Mutating a nanobody against a biotin/lipoyl-binding protein

The starting design was a nanobody that sat edge to edge with a strand of its target, a biotin/lipoyl-binding protein from Flavobacteriaceae. Every structure and every verdict on binding here was computed, not measured.

Target sequence: MEKKGTTSTQTETKLEKGKTQSIFLPTTGNQRGFILTKWYVKPGDIVKSGDVICEIENKKITMEFETFYSGKIVNTCRLNQKLTNGTEIVKIVGI

Starting nanobody: QVQLQESGGGLVQPGGSLRLSCIASGRIFRNYDMGWFRQVPGKERTFVSGITLLGRITYYVNSVKGRFTISRDRAKNTVYLQMNSLKPEDTAVYYCAALLTLTTAEYWGQGTQVTVSS

In silico complex, binder last:
């Protein structure tokens, strides 16, 4: 009897109403010089889990950010903004 | 014990596609960002693609962006690398890895050969 299925059913793809989730630039190790290069969404947009919302890149690596949660975009960093570790890229609120 | 196992490599023509799979132990899968590296004989392993633990960020070395897509299936503890529009320069042994940083790893699979040739 496998118990792992019970854990996976607790993963909610929709935020509770009014709760927020921020997406931050992850720890990049020795990679630097990331710039936000593309938005697929803007404040006010409704998104679903799995939607790609933006891209960032440096000379070597391109990162695609997708939302794990469904909700409304309430804040974004700016197009062409230079990014450092821990920069909030986007915030999503449950509806 | 083997904690990461790749499959799906093979011989393919330029422009073709392959999908690599990596089955990880549940403890590795749940505790690590996962990625793919590749190695050409006589050179060090180089980063190809990664996916964060929660799957919200995927990232790619720029030479494969738009051609390769990393994904994961939490129910199967499996990471995939879909490789489209393959080029001869993609020929390498591909390794699944449990990541320590964006481009460094703690655990490695055994490797699967990908050969892109006419």
């Amino acid at each position: 009897m496998e118990k792992k299925g019970t854990t996976s059913t607790q993963t909610e793809t929709k935020l509770e109403k009014g709760k927020t989730q921020s997406i931050f630039l992850p720890t990049t190790g020795n990679q630097r010089g990331f710039i936000l290069t593309k938005w697929y969404v803007k404040p006010g947009d409704i998104v679903k889990s799995g939607d790609v919302i933006c891209e960032i890149e440096n000379k070597k690596i391109t990162m695609e950010f997708e939302t794990f949660y469904s909700g409304k975009i309430v804040n974004t960093c700016r197009l062409n903004q230079k990014l450092t570790n821990g920069t909030e890229i986007v915030k999503i609120v449950g509806i | 014990q083997v904690q990461l196992q790749e499959s799906g490599g093979g011989l393919v023509q330029p422009g073709g596609s392959l999908r690599l799979s990596c089955i990880a132990s549940g403890r590795i899968f749940r505790n690590y960002d996962m990625g793919w590296f590749r190695q050409v004989p006589g050179k060090e392993r180089t980063f190809v693609s990664g996916i964060t633990l929660l799957g919200r960020i995927t990232y790619y070395v720029n030479s494969v962006k738009g051609r390769f897509t990393i994904s994961r299936d939490r129910a199967k503890n499996t990471v995939y690398l879909q490789m489209n529009s393959l080029k001869p320069e993609d020929t390498a042994v591909y390794y699944c890895a449990a990541l320590l940083t964006l481009t460094t790893a703690e655990y490695w699979g055994q490797g699967t050969q990908v050969t892109v040739s006419s």

Residues are numbered sequentially along each chain, not by an antibody scheme. The binder's R56, T58 and Y60 paired backbone to backbone with target E66, E64 and T62, laying CDR2 and the adjoining framework along the strand. In the framework, N62 hydrogen-bonded to the target's N58–K60 loop and T62, K65 formed salt bridges with target E55 and E64, and F47 rested on target I61. CDR3 reached the target loop around Q31. All mutations below are in the binder.

The first design made L102V in CDR3, where leucine had touched target T28, Q31 and M63. Carrying it, the binder was predicted to be essentially unchanged in binding, so the start remained the current lead. Valine reached only target T28 and binder Y59 left target I61, while binder T101 met target G29, perhaps offsetting the losses.

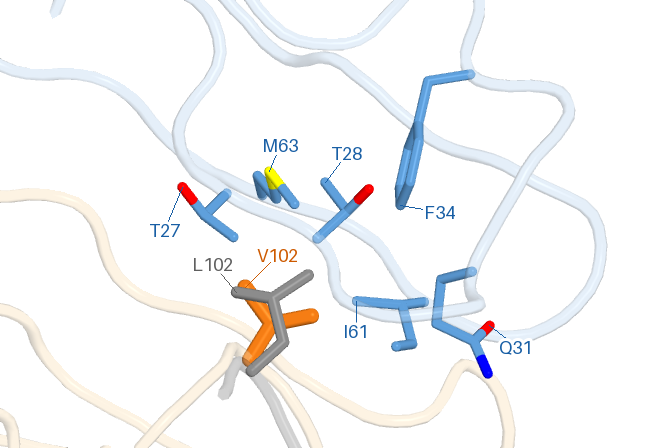
L102V, with the old side chain gray, the new one orange, and target residues including T28, Q31 and M63 blue. These views use one predicted model apiece and draw its polar contacts as dashes; the text counts only contacts that most of the models share.

Next came L54D/E106A. L54 had only grazed target F68, and E106 had no lasting contact. Predicted binding stayed about where it was, and the pair was not kept. Neither new residue engaged the target. The binder shifted, losing its K65 salt bridge to target E64 but gaining contacts with target T6, possibly an even trade.

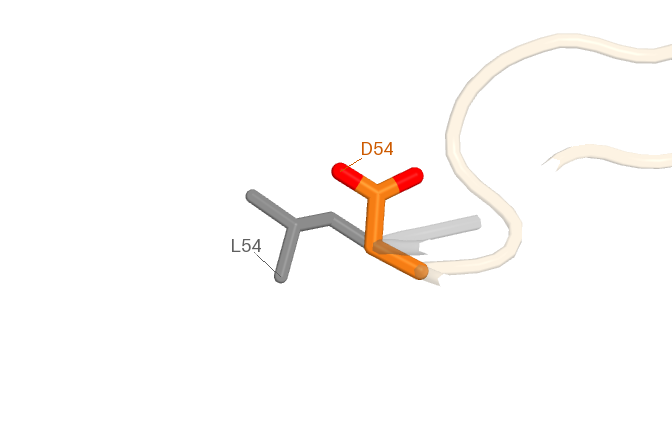
L54D, with no target residue near enough to be drawn.

G26Q/I57L/L102A changed a glycine outside the interface, an isoleucine lying against target P26, M63 and F65, and the leucine on target T28, Q31 and M63. With these, the binder was expected to grip far worse. No reliable binding arrangement emerged. Disturbing both hydrophobic contacts at once may have been responsible, though no mutation could be singled out.

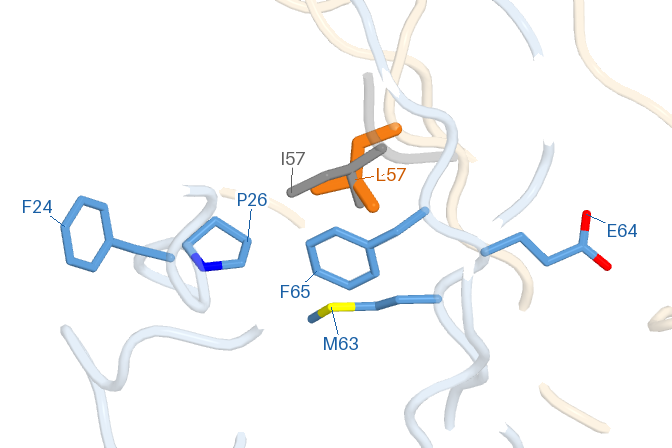
I57L beside target P26, M63 and F65.

T58R/L102M replaced the threonine paired with the backbone of target E64, along with the same CDR3 leucine. There was reason to expect stronger binding, and this design became the current lead. In a shifted pose, R58 kept the pairing and added a salt bridge to target E66. M102 retained the leucine's partners and also reached target F34 and I61. Either the complementary charge or methionine's longer, flexible reach into a hydrophobic patch could have helped.

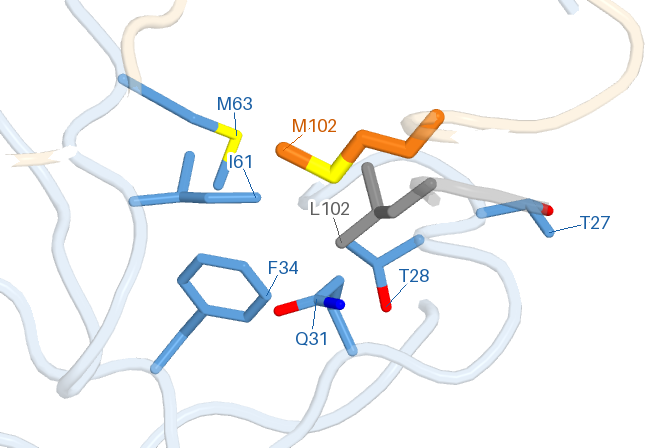
L102M among target T28, Q31, F34, I61 and M63.

In N31W/L53Y/R56Q, only the arginine had been engaged, pairing with the backbone of target E66 and leaning on target F68. Carrying these mutations, the binder was modelled as level with the current lead, which stayed. W31 and Y53 found no steady partner, and Q56 kept the backbone bond but lost target F68. Arginine's contact with that ring may therefore have been worth little.

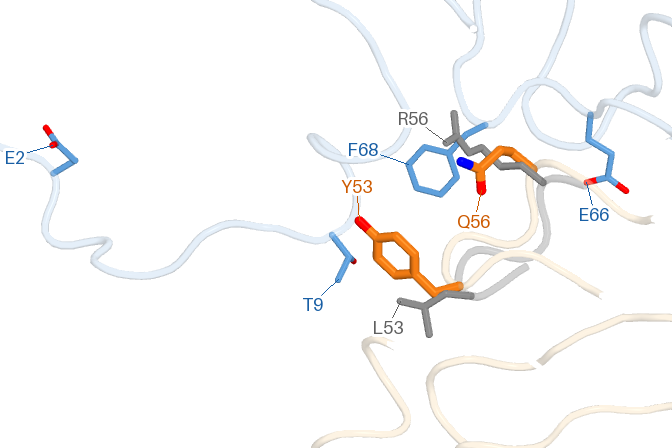
R56Q and L53Y with target E2, T9, E66 and F68.

R56Y/I57H changed that arginine again, together with the isoleucine on target P26, M63 and F65. When it came to this pair, computed binding hardly moved, and the design was set aside. Y56 merely brushed target E66. H57 kept target M63 and F65, lost P26 and hydrogen-bonded to the E66 backbone, while CDR3 gained hydrogen bonds to target N30. Gains and losses plausibly cancelled.

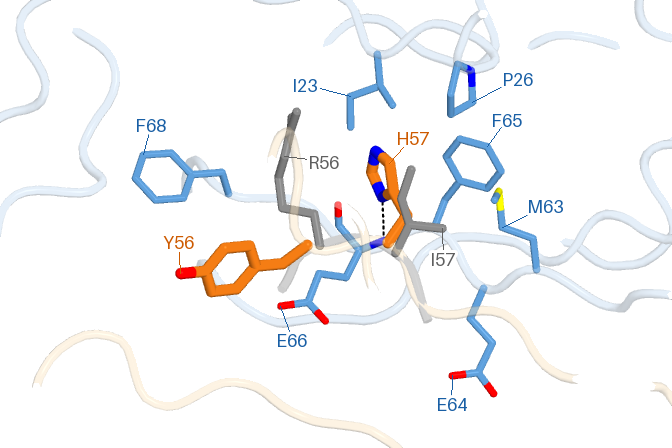
I57H and R56Y near target P26, M63, F65, E66 and F68.

N31K/L54F altered positions that had no stable contact in the current lead. With it, the binder was predicted to grip about the same, and neither mutation was retained. K31 stayed unengaged and F54 only skimmed target E2, as might be expected at the margins of an interface.

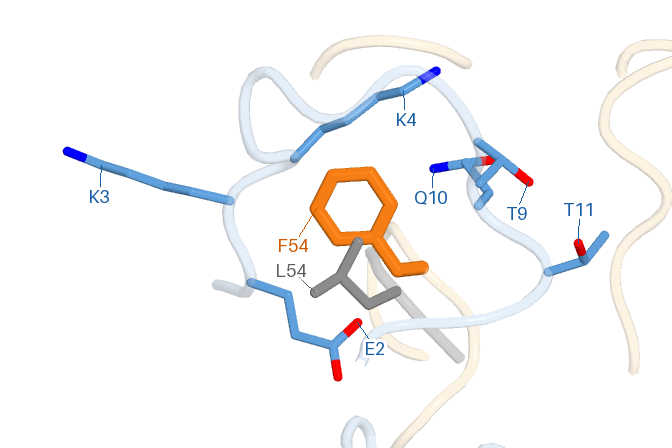
L54F near target E2, K3 and K4.

R56Y was then made alone, replacing the arginine on target E66 and F68. The prediction was for stronger binding, and this design became the current lead. Tyrosine kept the backbone pairing, lay against target G50, E66 and F68, and hydrogen-bonded to target S49. Binder L54 also settled onto target F68. An aromatic ring with a polar tip appeared to suit this site, and the earlier pair suggested that I57H had masked its benefit.

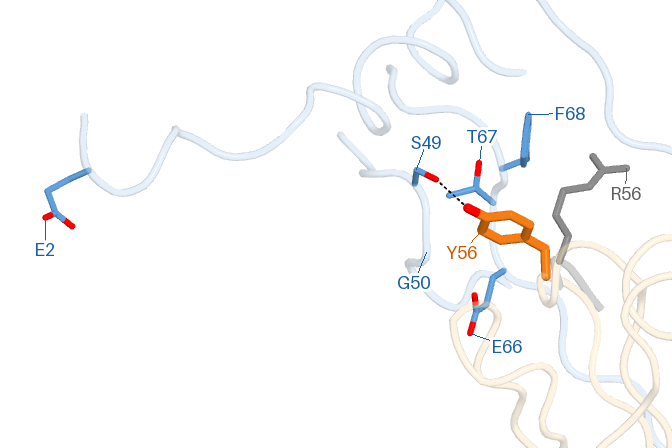
R56Y beside target S49, G50, E66 and F68.

L54A/R58S/Y59N replaced the leucine on target F68, the arginine that now formed salt bridges with target E64 and E66, and the tyrosine on target I61 and M63. Carrying all three, the binder was predicted to be improved in binding, and it became the current lead. S58 kept the backbone bond to target E64 and touched target K4, but A54 had no steady partner and N59 made only glancing contact. Binder K65 and M102 also lost their packing against target E64 and I61, respectively. The contacts, mostly losses, did not explain the gain.

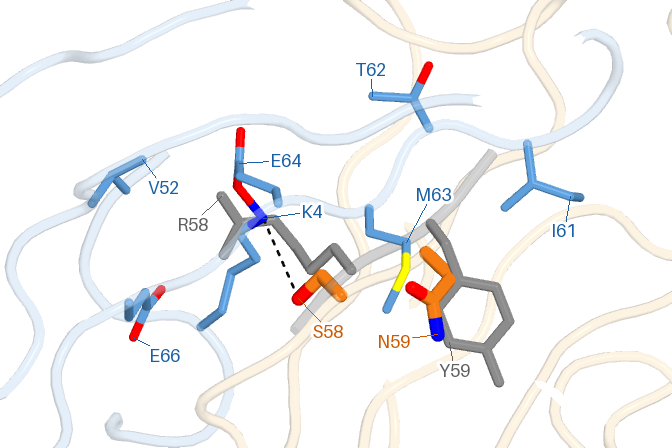
R58S and Y59N with target K4, I61, M63, E64 and E66.

G55N/S58I changed a glycine that had grazed target K4 and E66 and the serine on target K4 and E64. For this pair, modelled binding got much worse. N55 still brushed target E66, and I58 kept its backbone bond but lost target K4. The pose moved, and binder Y56 lost its hydrogen bond to target S49. Losing glycine's backbone freedom or adding a branched hydrophobic side chain may have unseated CDR2.

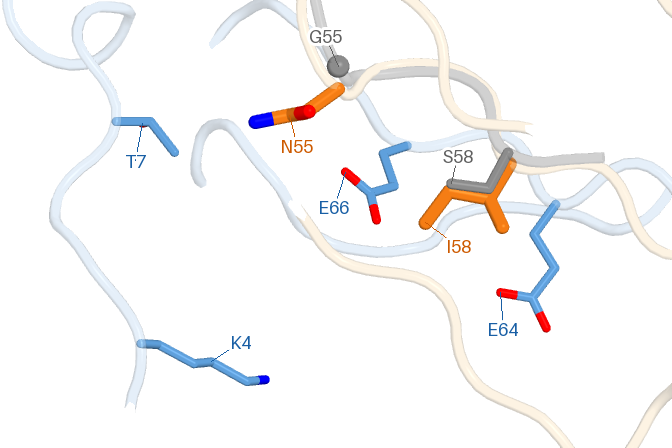
S58I and G55N near target K4, E64 and E66.

I51T/S58D/T101I replaced the same serine and two residues without stable contacts. With these, the binder was expected to grip far worse, and it could not be placed on the target with confidence. Aspartate would bring negative charge close to target E64 and E66, making repulsion a plausible cause, though the other mutations may have contributed.

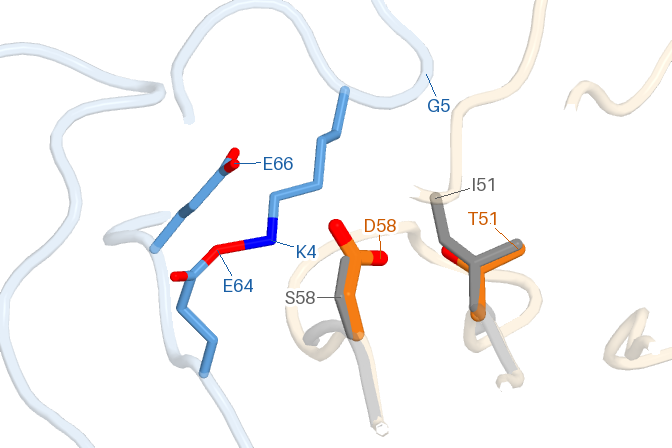
S58D and I51T laid onto the earlier design's pose, with target K4, G5, E64 and E66.

Y56K replaced a tyrosine that, in the current lead, hydrogen-bonded to target S49 and lay along target E66, T67 and F68. There was reason to expect weaker binding. In a shifted pose, lysine kept the bonds to target S49 and the E66 backbone, but packed only against F68. A slender chain probably could not cover the surface that the ring had.

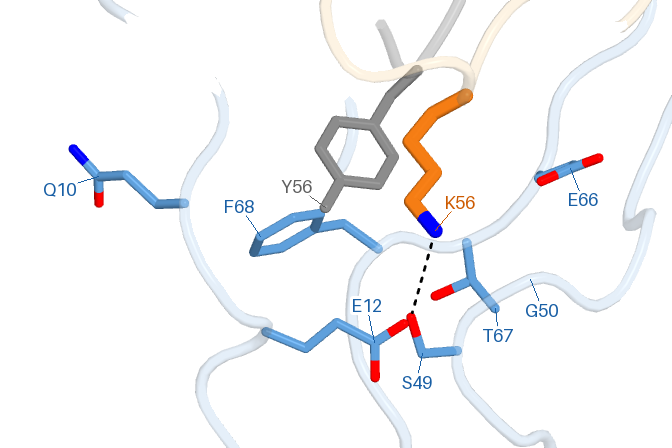
Y56K beside target S49, E66, T67 and F68.

Y56F/M102F/T103S changed that tyrosine, the methionine on target T28, Q31, F34 and M63, and the threonine on target Q31 and I61. Carrying these, the binder was computed to be impaired relative to the current lead. The pose shifted, and F56 kept the ring contacts but had no hydroxyl for target S49. F102 touched only target Q31 and I61, and S103 disengaged. The cost could have come from either loop.

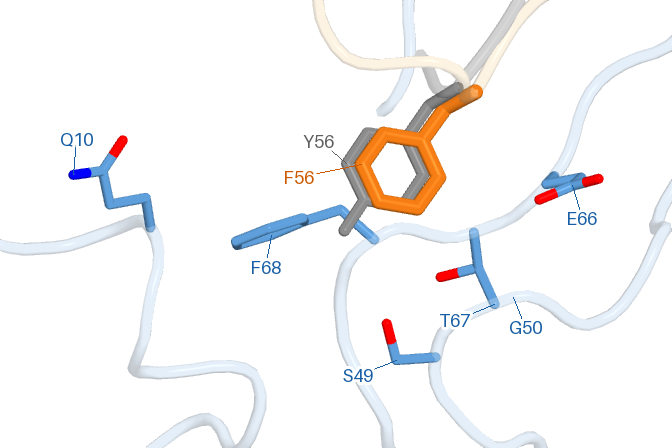
Y56F with target S49, E66, T67 and F68.

Y56E put glutamate in place of the tyrosine on target S49 and E66–F68. Here predicted binding got far worse. No dependable pose was found, so new contacts could not be assigned. The likely reason was loss of the ring compounded by a negative charge beside target E66, which would fit the milder effect of lysine.

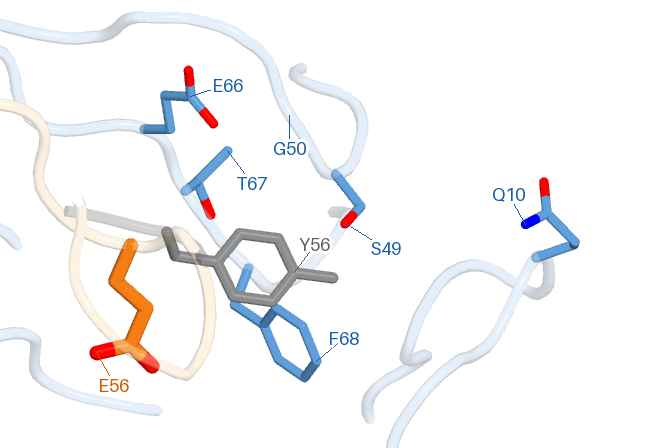
Y56E near target S49, E66 and F68.

I51R/Y56K changed the same tyrosine together with an isoleucine that had no steady contact. With both, the binder was predicted to grip about as well as the current lead, which was kept. K56 held the backbone bond to target E66 and touched target F68, while R51 formed a salt bridge with that glutamate. Since Y56K alone had fared worse, I51R appeared to compensate, probably through this charge pair.

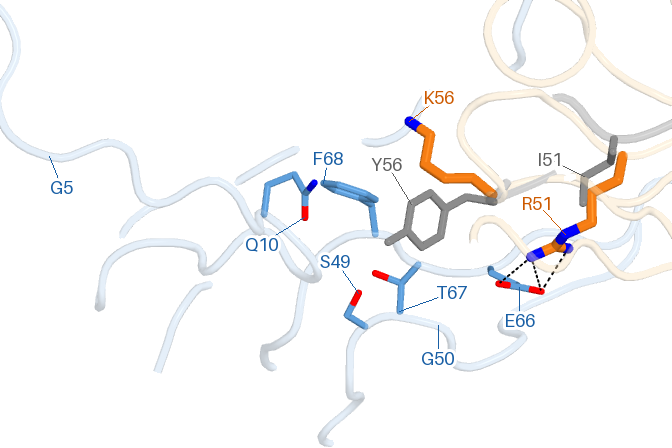
Y56K and I51R with target S49, E66, T67 and F68.

A54T/S58W/M102N replaced an unengaged alanine, the serine on target K4 and E64, and the methionine on target T28, Q31, F34 and M63. There was reason to expect much weaker binding. The complex had no trustworthy pose. Tryptophan may have crowded the strand pairing, or polar asparagine may have suited the hydrophobic patch poorly, but the effects were not separated.

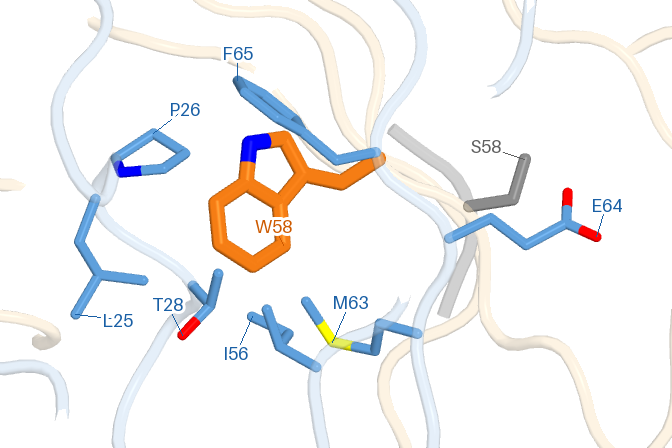
S58W with target P26, M63, E64 and F65.

The best design overall was the one reached through T58R/L102M, then R56Y, then L54A/R58S/Y59N. It differed from the start by L54A/R56Y/T58S/Y59N/L102M and was predicted to bind far better, with a confidently modelled interface.

Final nanobody: QVQLQESGGGLVQPGGSLRLSCIASGRIFRNYDMGWFRQVPGKERTFVSGITLAGYISNYVNSVKGRFTISRDRAKNTVYLQMNSLKPEDTAVYYCAALLTMTTAEYWGQGTQVTVSS

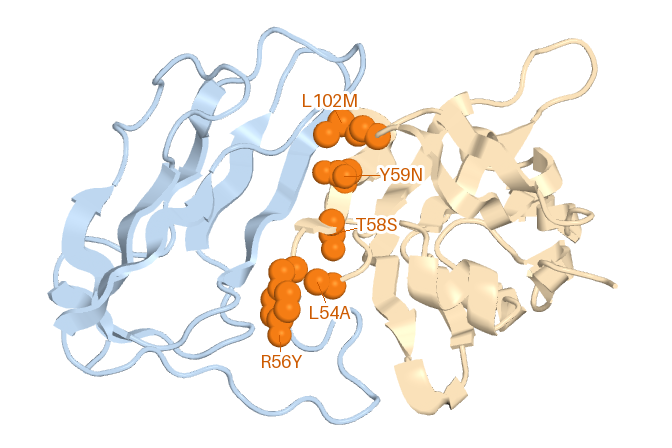
The whole final complex, with the target pale blue, the binder pale orange, and side chains that differ from the start as orange spheres.

The predictions favored a binder that paired its backbone at positions 56, 58 and 60 with target E66, E64 and T62. Framework F47, N62 and K65 supported this arrangement with packing, hydrogen bonds and salt bridges, although they were never mutated. At binder position 56 the preference was for tyrosine, offering a ring to target E66–F68 and a hydroxyl to target S49. Arginine at binder position 51 offered another way to engage target E66, but was tried only alongside K56.

The other preferences rested largely on combined mutations and were less certain: hydrophobic isoleucine at 57 against target P26 and F65, small serine at 58 (though arginine was also accommodated), and flexible, nonpolar methionine at 102 against target F34 and M63, with binder T103 beside it. The predictions argued against acidic residues at 56 and probably 58, near the target's glutamates. They also disfavored designs that put isoleucine or tryptophan at 58, asparagine in place of G55, or alanine, asparagine or phenylalanine at 102.